# Fitting a helical minibinder to an Abi family protein

The surface this binder covered was largely helical, with hydrophobic side chains set among charged ones and a pair of loops at one end. It belongs to an Abi family protein from Coprobacillaceae, and the sequence may represent a single domain.

Target: MENDKPRLSLDEQIQHLKGKGILFNIMDEGSAKQYLKYNNNYYKLTSFRKNYDKHPGGENKGKYIRLEFTYLVDVLIIDMRLRYRIVEMALDIEHHMKLQLLRKMTSMMRMVIKLSKIILIHWTIGIRKIFF

Starting binder, 85 residues: MSLAEIARIADEGGEEGLIEAMERVVEKAASLASEMGSVLERSKDASPEEKVRNLKELYRLLDELSAAIDLIKELNRRLYRVAQQ

Predicted complex (target, then binder):
Amino acid sequence: MENDKPRLSLDEQIQHLKGKGILFNIMDEGSAKQYLKYNNNYYKLTSFRKNYDKHPGGENKGKYIRLEFTYLVDVLIIDMRLRYRIVEMALDIEHHMKLQLLRKMTSMMRMVIKLSKIILIHWTIGIRKIFF
Amino acid sequence: MSLAEIARIADEGGEEGLIEAMERVVEKAASLASEMGSVLERSKDASPEEKVRNLKELYRLLDELSAAIDLIKELNRRLYRVAQQ
Repeated sequence: MENDKPRLSLDEQIQHLKGKGILFNIMDEGSAKQYLKYNNNYYKLTSFRKNYDKHPGGENKGKYIRLEFTYLVDVLIIDMRLRYRIVEMALDIEHHMKLQLLRKMTSMMRMVIKLSKIILIHWTIGIRKIFF
Repeated sequence: MSLAEIARIADEGGEEGLIEAMERVVEKAASLASEMGSVLERSKDASPEEKVRNLKELYRLLDELSAAIDLIKELNRRLYRVAQQ
């Protein structure tokens, strides 16, 4: 057994999100279920919900305030695009830096390598602090 | 300074222009990344309408950062060719 908890079906995933107060007014439940089916990213997507406030009391205590499913999708798209571009840049620079190690211009290449690390660290930490 | 202006420095300034342009575009990319972080931080307590506007702003900043990355890659290739001479 690789996992002590069963995986949620798509219907169970939608009901779980609704139970947390997540809204489907912009992307309806049918579209959201189709998105989850084809992207298989439920855990990563749902982790972004933690950036949103919850009702402190009343009938909706513990449910998220005005959190649309589509907002979680947008954050996931931005995160994936940013990470892809940074990895692409880092690999490109690493290739050319190996060819230029003995040149006086390597300090500029080191600066770009530091930039890619700074971007990844700040974004990843920011995502964890704000969304988790 | 715009990415177009940075590219012009590279085109017009020979090897020294390439070095200056690379420095400027790296600074620009760092600034764009910092701005994306700031937008993300402001979204934490923002209204739903502000969160949507902030998401749109993140997309715009990502496009601009992507363009800056494209320029970094191009300038790196040019600097490589110059270094071979």

The structures were modelled, and every verdict on binding was computed from them, not measured. Each step mutated the working design, meaning the best binder so far. Mutated residues always belong to the binder, and their contact partners to the target.

## Along helix 3

The first step combined Ile69Tyr and Tyr80Ser. Ile69 had rested against target Arg85 and Met89, and Tyr80 against His96, Leu99 and Gln100. The variant's predicted affinity fell sharply, and it was dropped. It could not be placed reliably on the target, and either crowding at 69 or the lost ring at 80 might explain that.

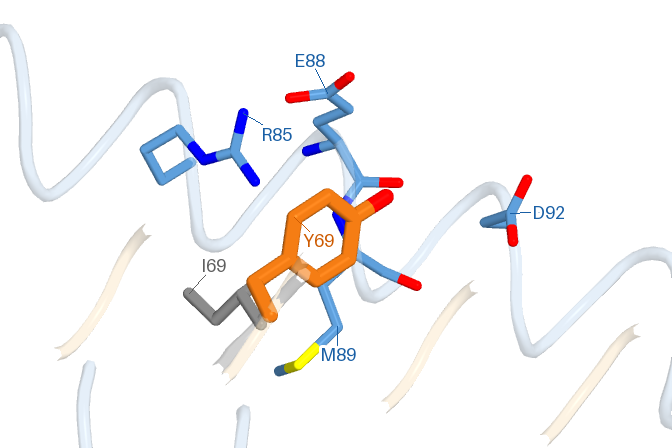
Ile69Tyr overlaid on the earlier pose near target Arg85 and Met89, with the old side chain gray, the new one orange and target residues blue. In every panel, a dashed line is a polar contact in that particular model; some don't hold up in repeat predictions, and the text doesn't count them.

Tyr59Ile replaced a tyrosine that hydrogen-bonded to target Asp74 and lay against Ile77 and Ile78. With it, the design became a much weaker binder in the prediction, so tyrosine stayed. No dependable pose emerged. Isoleucine is hydrophobic but lacks both ring and hydroxyl, and this mixed patch probably suited that combination.

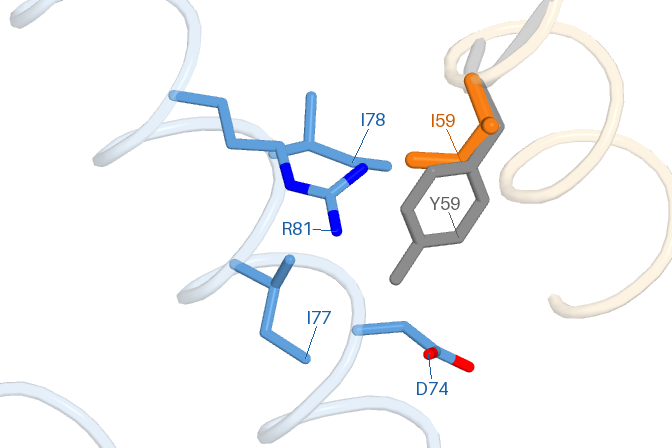
Tyr59Ile overlaid on the earlier pose near target Asp74, Ile77 and Ile78.

Next came Glu41His, at a helix 2 position with no consistent partner, and Leu55Ala, at a leucine touching target Tyr71 and Asp74. The pair seemed to hurt predicted binding and was discarded. His41 only grazed Ile130, Ala55 hardly reached Asp74, and binder Val52 lost Tyr71, although Lys51 picked it up. Shortening the leucine plausibly left a gap.

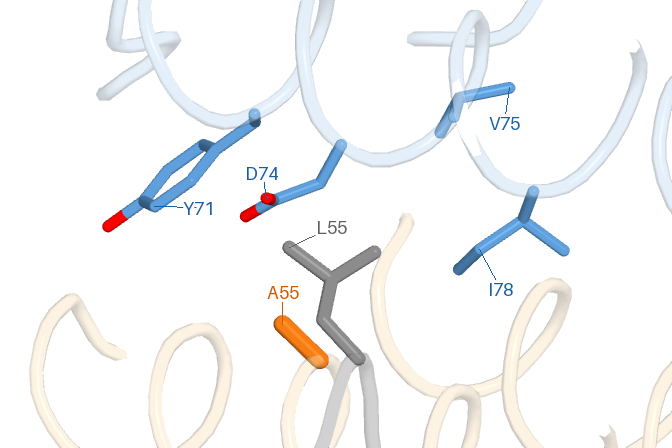
Leu55Ala beside target Tyr71, Asp74, Val75 and Ile78.

Ile69Leu and Ile72Tyr changed both isoleucines that met target Met89. Computed affinity decreased steeply, and neither was kept. The binder's placement was uncertain, so a disturbed fit around the methionine is only a guess.

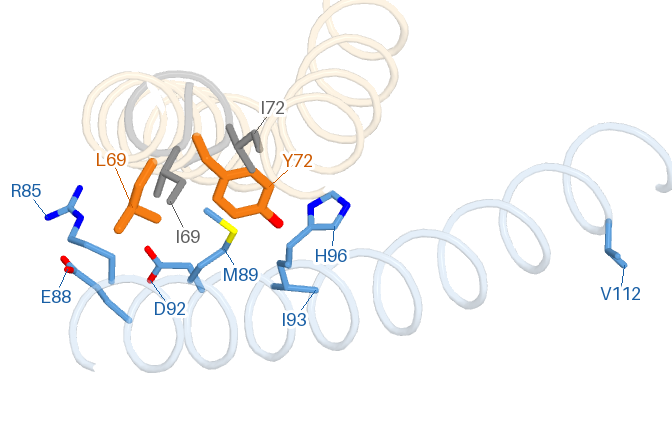
Ile69Leu and Ile72Tyr near target Arg85, Met89 and Asp92.

## Helix 2 and its neighbors

Val26Leu, at a helix 2 valine touching target Met111 and Leu115, came with Ile69Met, at the contact with Arg85 and Met89. Once they were introduced, the binder was predicted to be weaker, and both were reverted. Without a trustworthy pose, the contacts could not say which was responsible.

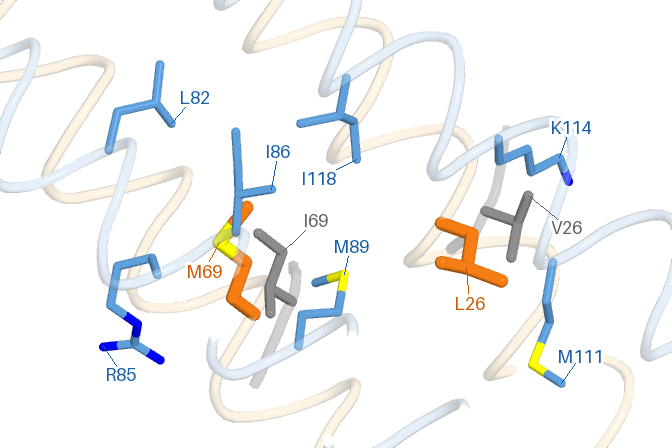
Val26Leu and Ile69Met with target Arg85, Met89 and Met111.

Met36Leu altered a helix 2 residue that skimmed target Ile78, Leu82 and Trp123. It appeared to harm modelled binding and was dropped. Leu36 kept only a faint touch on Leu82, while binder Ala33 gained Ile118 and Lys51 gained Phe131. Methionine's flexible reach may have fitted better.

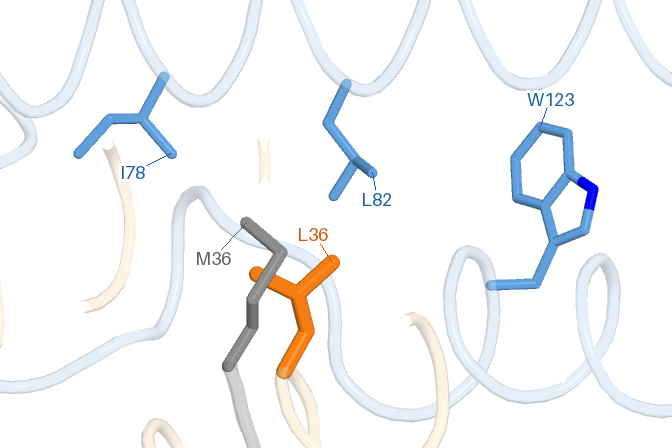
Met36Leu beside target Ile78, Leu82 and Trp123.

Met36Phe put a ring at the same lightly engaged position. Predicted affinity decreased, and methionine stayed. No reliable pose was found, but both replacements were consistent with a site that prefers a slim, unbranched chain.

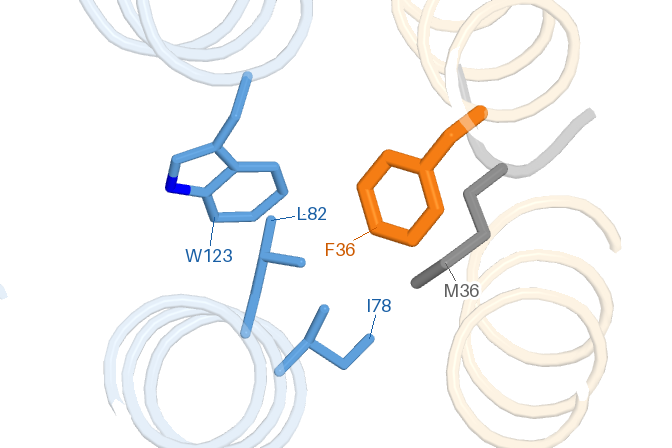
Met36Phe beside target Ile78, Leu82 and Trp123.

## The connecting loop and the flanking helices

Asp45Leu removed a loop charge close to the like-charged target Asp53. Alongside it, Lys73Tyr replaced a helix 3 lysine that formed a salt bridge with Glu88, touched Asp92 and sat near Arg85. The binder became far weaker in the calculation, so both were rejected. Its pose was unresolved, though losing the salt bridge is a reasonable suspect.

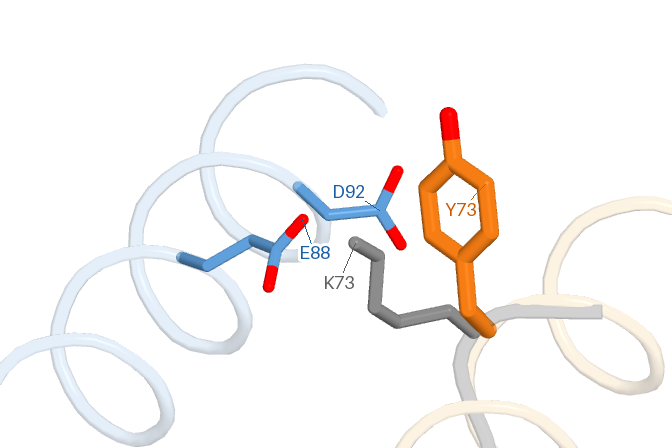
Lys73Tyr beside target Glu88 and Asp92.

Ala33Ile enlarged a helix 2 contact with target Ile119, while Asn76Phe replaced a helix 3 residue brushing Asp92, Ile93 and His96. Together they seemed to hurt predicted binding and were set aside. Ile33 still met Ile119, and Phe76 reached Ile93, Met105, Met109 and Val112, but the binder shifted. The added bulk may have displaced it from a better fit.

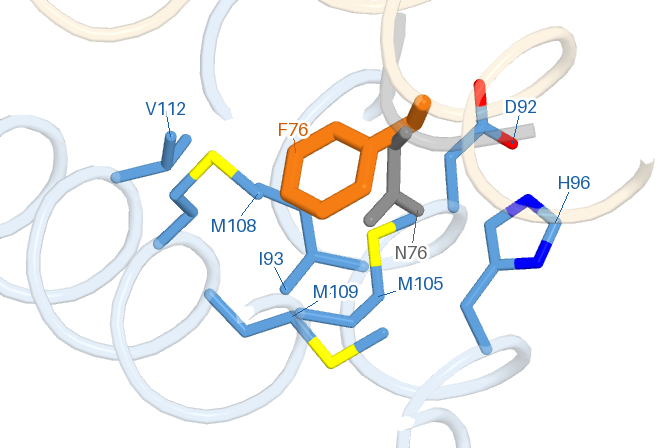
Asn76Phe among target Ile93, Met105, Met109 and Val112.

Asp45Ser, again next to target Asp53, was paired with Lys51Arg, where helix 3 leaned on Tyr52. Predicted affinity increased, and this became the working design. Arg51 kept Tyr52 and hydrogen-bonded to the Ile65 backbone, while Ser45 only brushed Asp53. Binder Lys44 gained a backbone-to-backbone hydrogen bond with Asp53, and Leu40 traded Ile127 and Ile130 for Asn51. Reduced repulsion and arginine's longer reach could both have contributed.

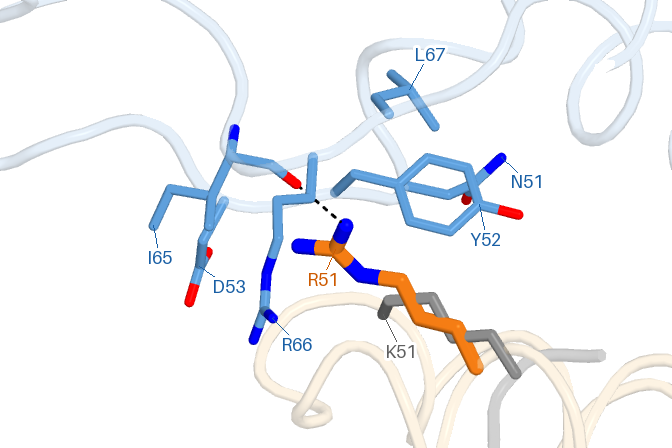
Lys51Arg with target Tyr52, Ile65 and Arg66.

On that background, Ile69Phe alone changed the contact with target Arg85 and Met89. It made a weaker binder in the prediction, so isoleucine stayed. The ring kept both partners and added Ile86 and Ile119, but the pose moved. Presumably accommodating it cost more than the extra contacts returned.

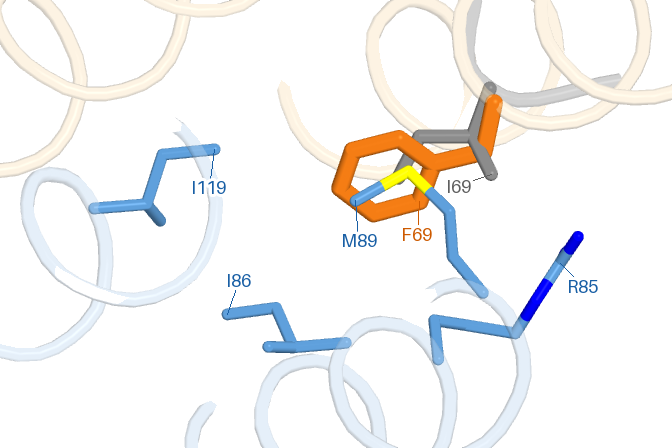
Ile69Phe near target Arg85, Ile86, Met89 and Ile119, with the old binder overlaid on the new pose.

Lys44Arg changed the end of helix 2, whose backbone hydrogen-bonded to those of target Asn51 and Asp53. It seemed to help computed binding and was carried forward. Arg44 kept the Asp53 backbone bond, lay against Asn51, and added a salt bridge to Asp53 and a hydrogen bond to the Lys50 backbone. Since the charge was unchanged, the gain probably came from the guanidinium group's reach and hydrogen-bonding geometry.

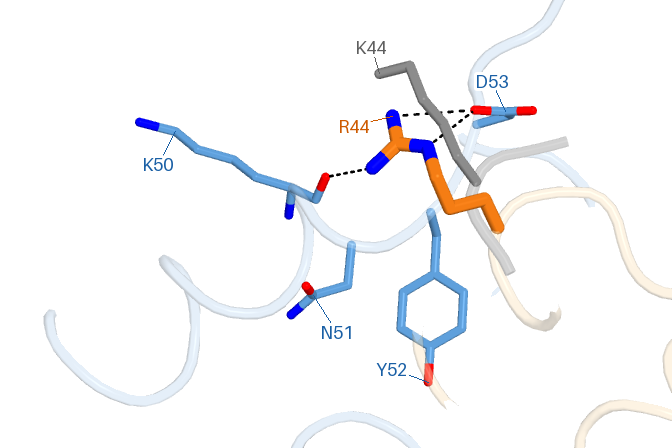
Lys44Arg with target Lys50, Asn51 and Asp53.

## The two ends of the interface

Asn76Thr and Leu79Glu both lay late in helix 3. Asn76 by then hydrogen-bonded to the target Asp92 backbone and touched His95 and His96, while Leu79 grazed His96 and Gln100. Expected affinity decreased, and the pair was dropped. Glu79 hydrogen-bonded to His96 and Gln100, but Thr76 retained only His96. The new bonds apparently did not repay the lost contacts.

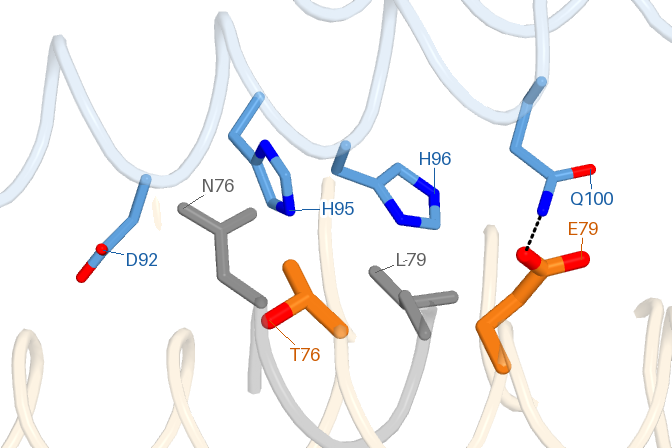
Asn76Thr and Leu79Glu with target Asp92, His95, His96 and Gln100.

Arg51Ile removed an arginine that touched target Tyr52 and Tyr71 and bonded to the Ile65 and Arg66 backbones, while Leu79Ser shortened the light contact with His96 and Gln100. The resulting binder was predicted to be much weaker and was rejected. Ile51 kept both tyrosines but no hydrogen bonds. The pose shifted, Ser79 met Met105 and Met108, and binder Glu15 lost a salt bridge to Arg103. Losing the arginine's anchorage may have let the binder slide.

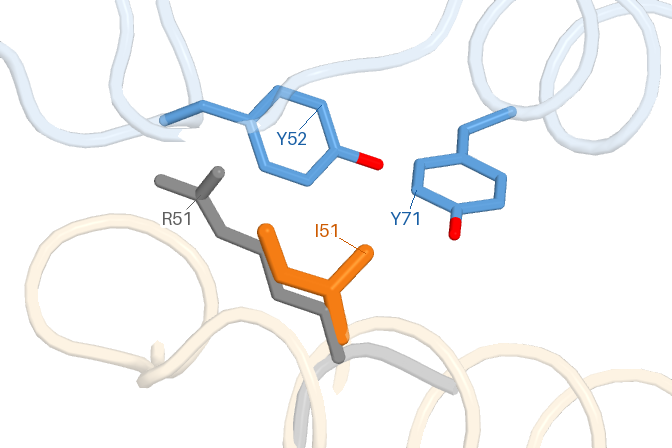
Arg51Ile near target Tyr52 and Tyr71, with the old binder overlaid on the new pose.

Met22His and Val26Leu changed helix 2 residues that, in the working design, rested on target His96 and Ile93 respectively. The pair appeared to help predicted binding, and both were kept. His22 had no consistent partner and Leu26 only grazed Ile93, so local contacts did not explain the gain. Binder Ser66 gained a hydrogen bond to Arg85, perhaps reflecting better seating of helix 3, although Lys73 lost a salt bridge to Asp92.

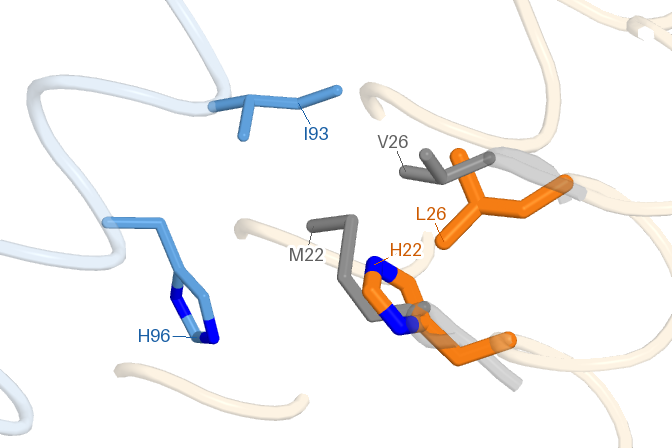
Met22His and Val26Leu near target Ile93 and His96.

Ser45Tyr and Val82Tyr put rings where the binder lightly touched target Asp53 and Arg103 respectively. Modelled affinity dropped sharply, and both were discarded. Tyr45 still only brushed Asp53, Tyr82 found no steady partner, and binder Arg44 lost its bond to the Lys50 backbone. Bulk in the loop may have disturbed that arginine, though this hardly explains so large a loss.

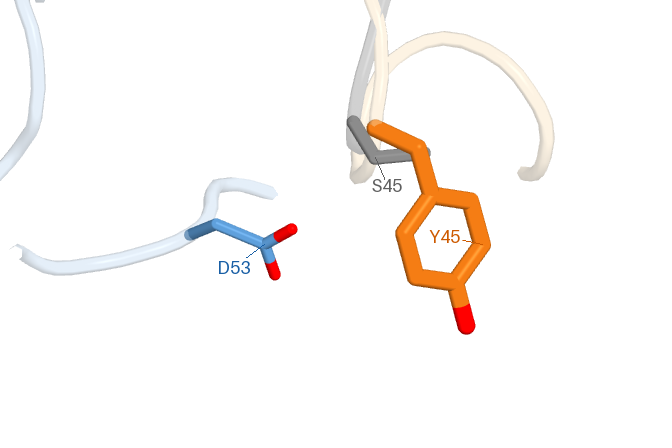
Ser45Tyr beside target Asp53.

## The interface as a whole

The best design carried Met22His, Val26Leu, Lys44Arg, Asp45Ser and Lys51Arg. It had a confidently modelled interface and was predicted to bind far better than the start.

Final binder: MSLAEIARIADEGGEEGLIEAHERVLEKAASLASEMGSVLERSRSASPEERVRNLKELYRLLDELSAAIDLIKELNRRLYRVAQQ

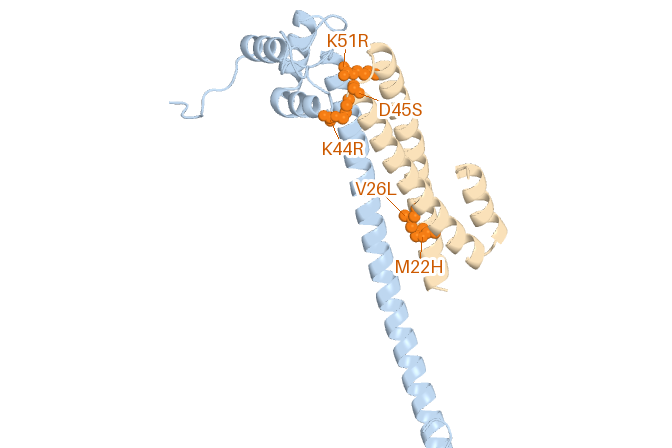
The final complex, with the target pale blue, the binder pale orange and side chains that differ from the start as orange spheres.

The predictions favored leaving the middle of helix 3 intact. There, binder Leu55, Leu58 and Leu62 covered the target from Tyr71 to Leu82, Tyr59 offered a ring and a hydroxyl at Asp74, and Ile69 and Ile72 fitted against Met89. Polar partners ran alongside: binder Ser66 and Asp70 for target Arg85, Lys73 for Glu88, and Asn76 for Asp92.

At the target's loops, they favored arginines at binder positions 44 and 51, able to reach backbone carbonyls, with a small neutral residue at 45. On helix 2 they preferred Met36, and His22 together with Leu26. Of the retained mutations, only Lys44Arg was tested alone.

They disfavored trimming established contacts and adding bulky rings. Every variant that introduced phenylalanine or tyrosine fared worse, as did every variant that replaced Ile69, although most carried a second mutation. Extra contacts brought no predicted benefit when they came with a shifted pose.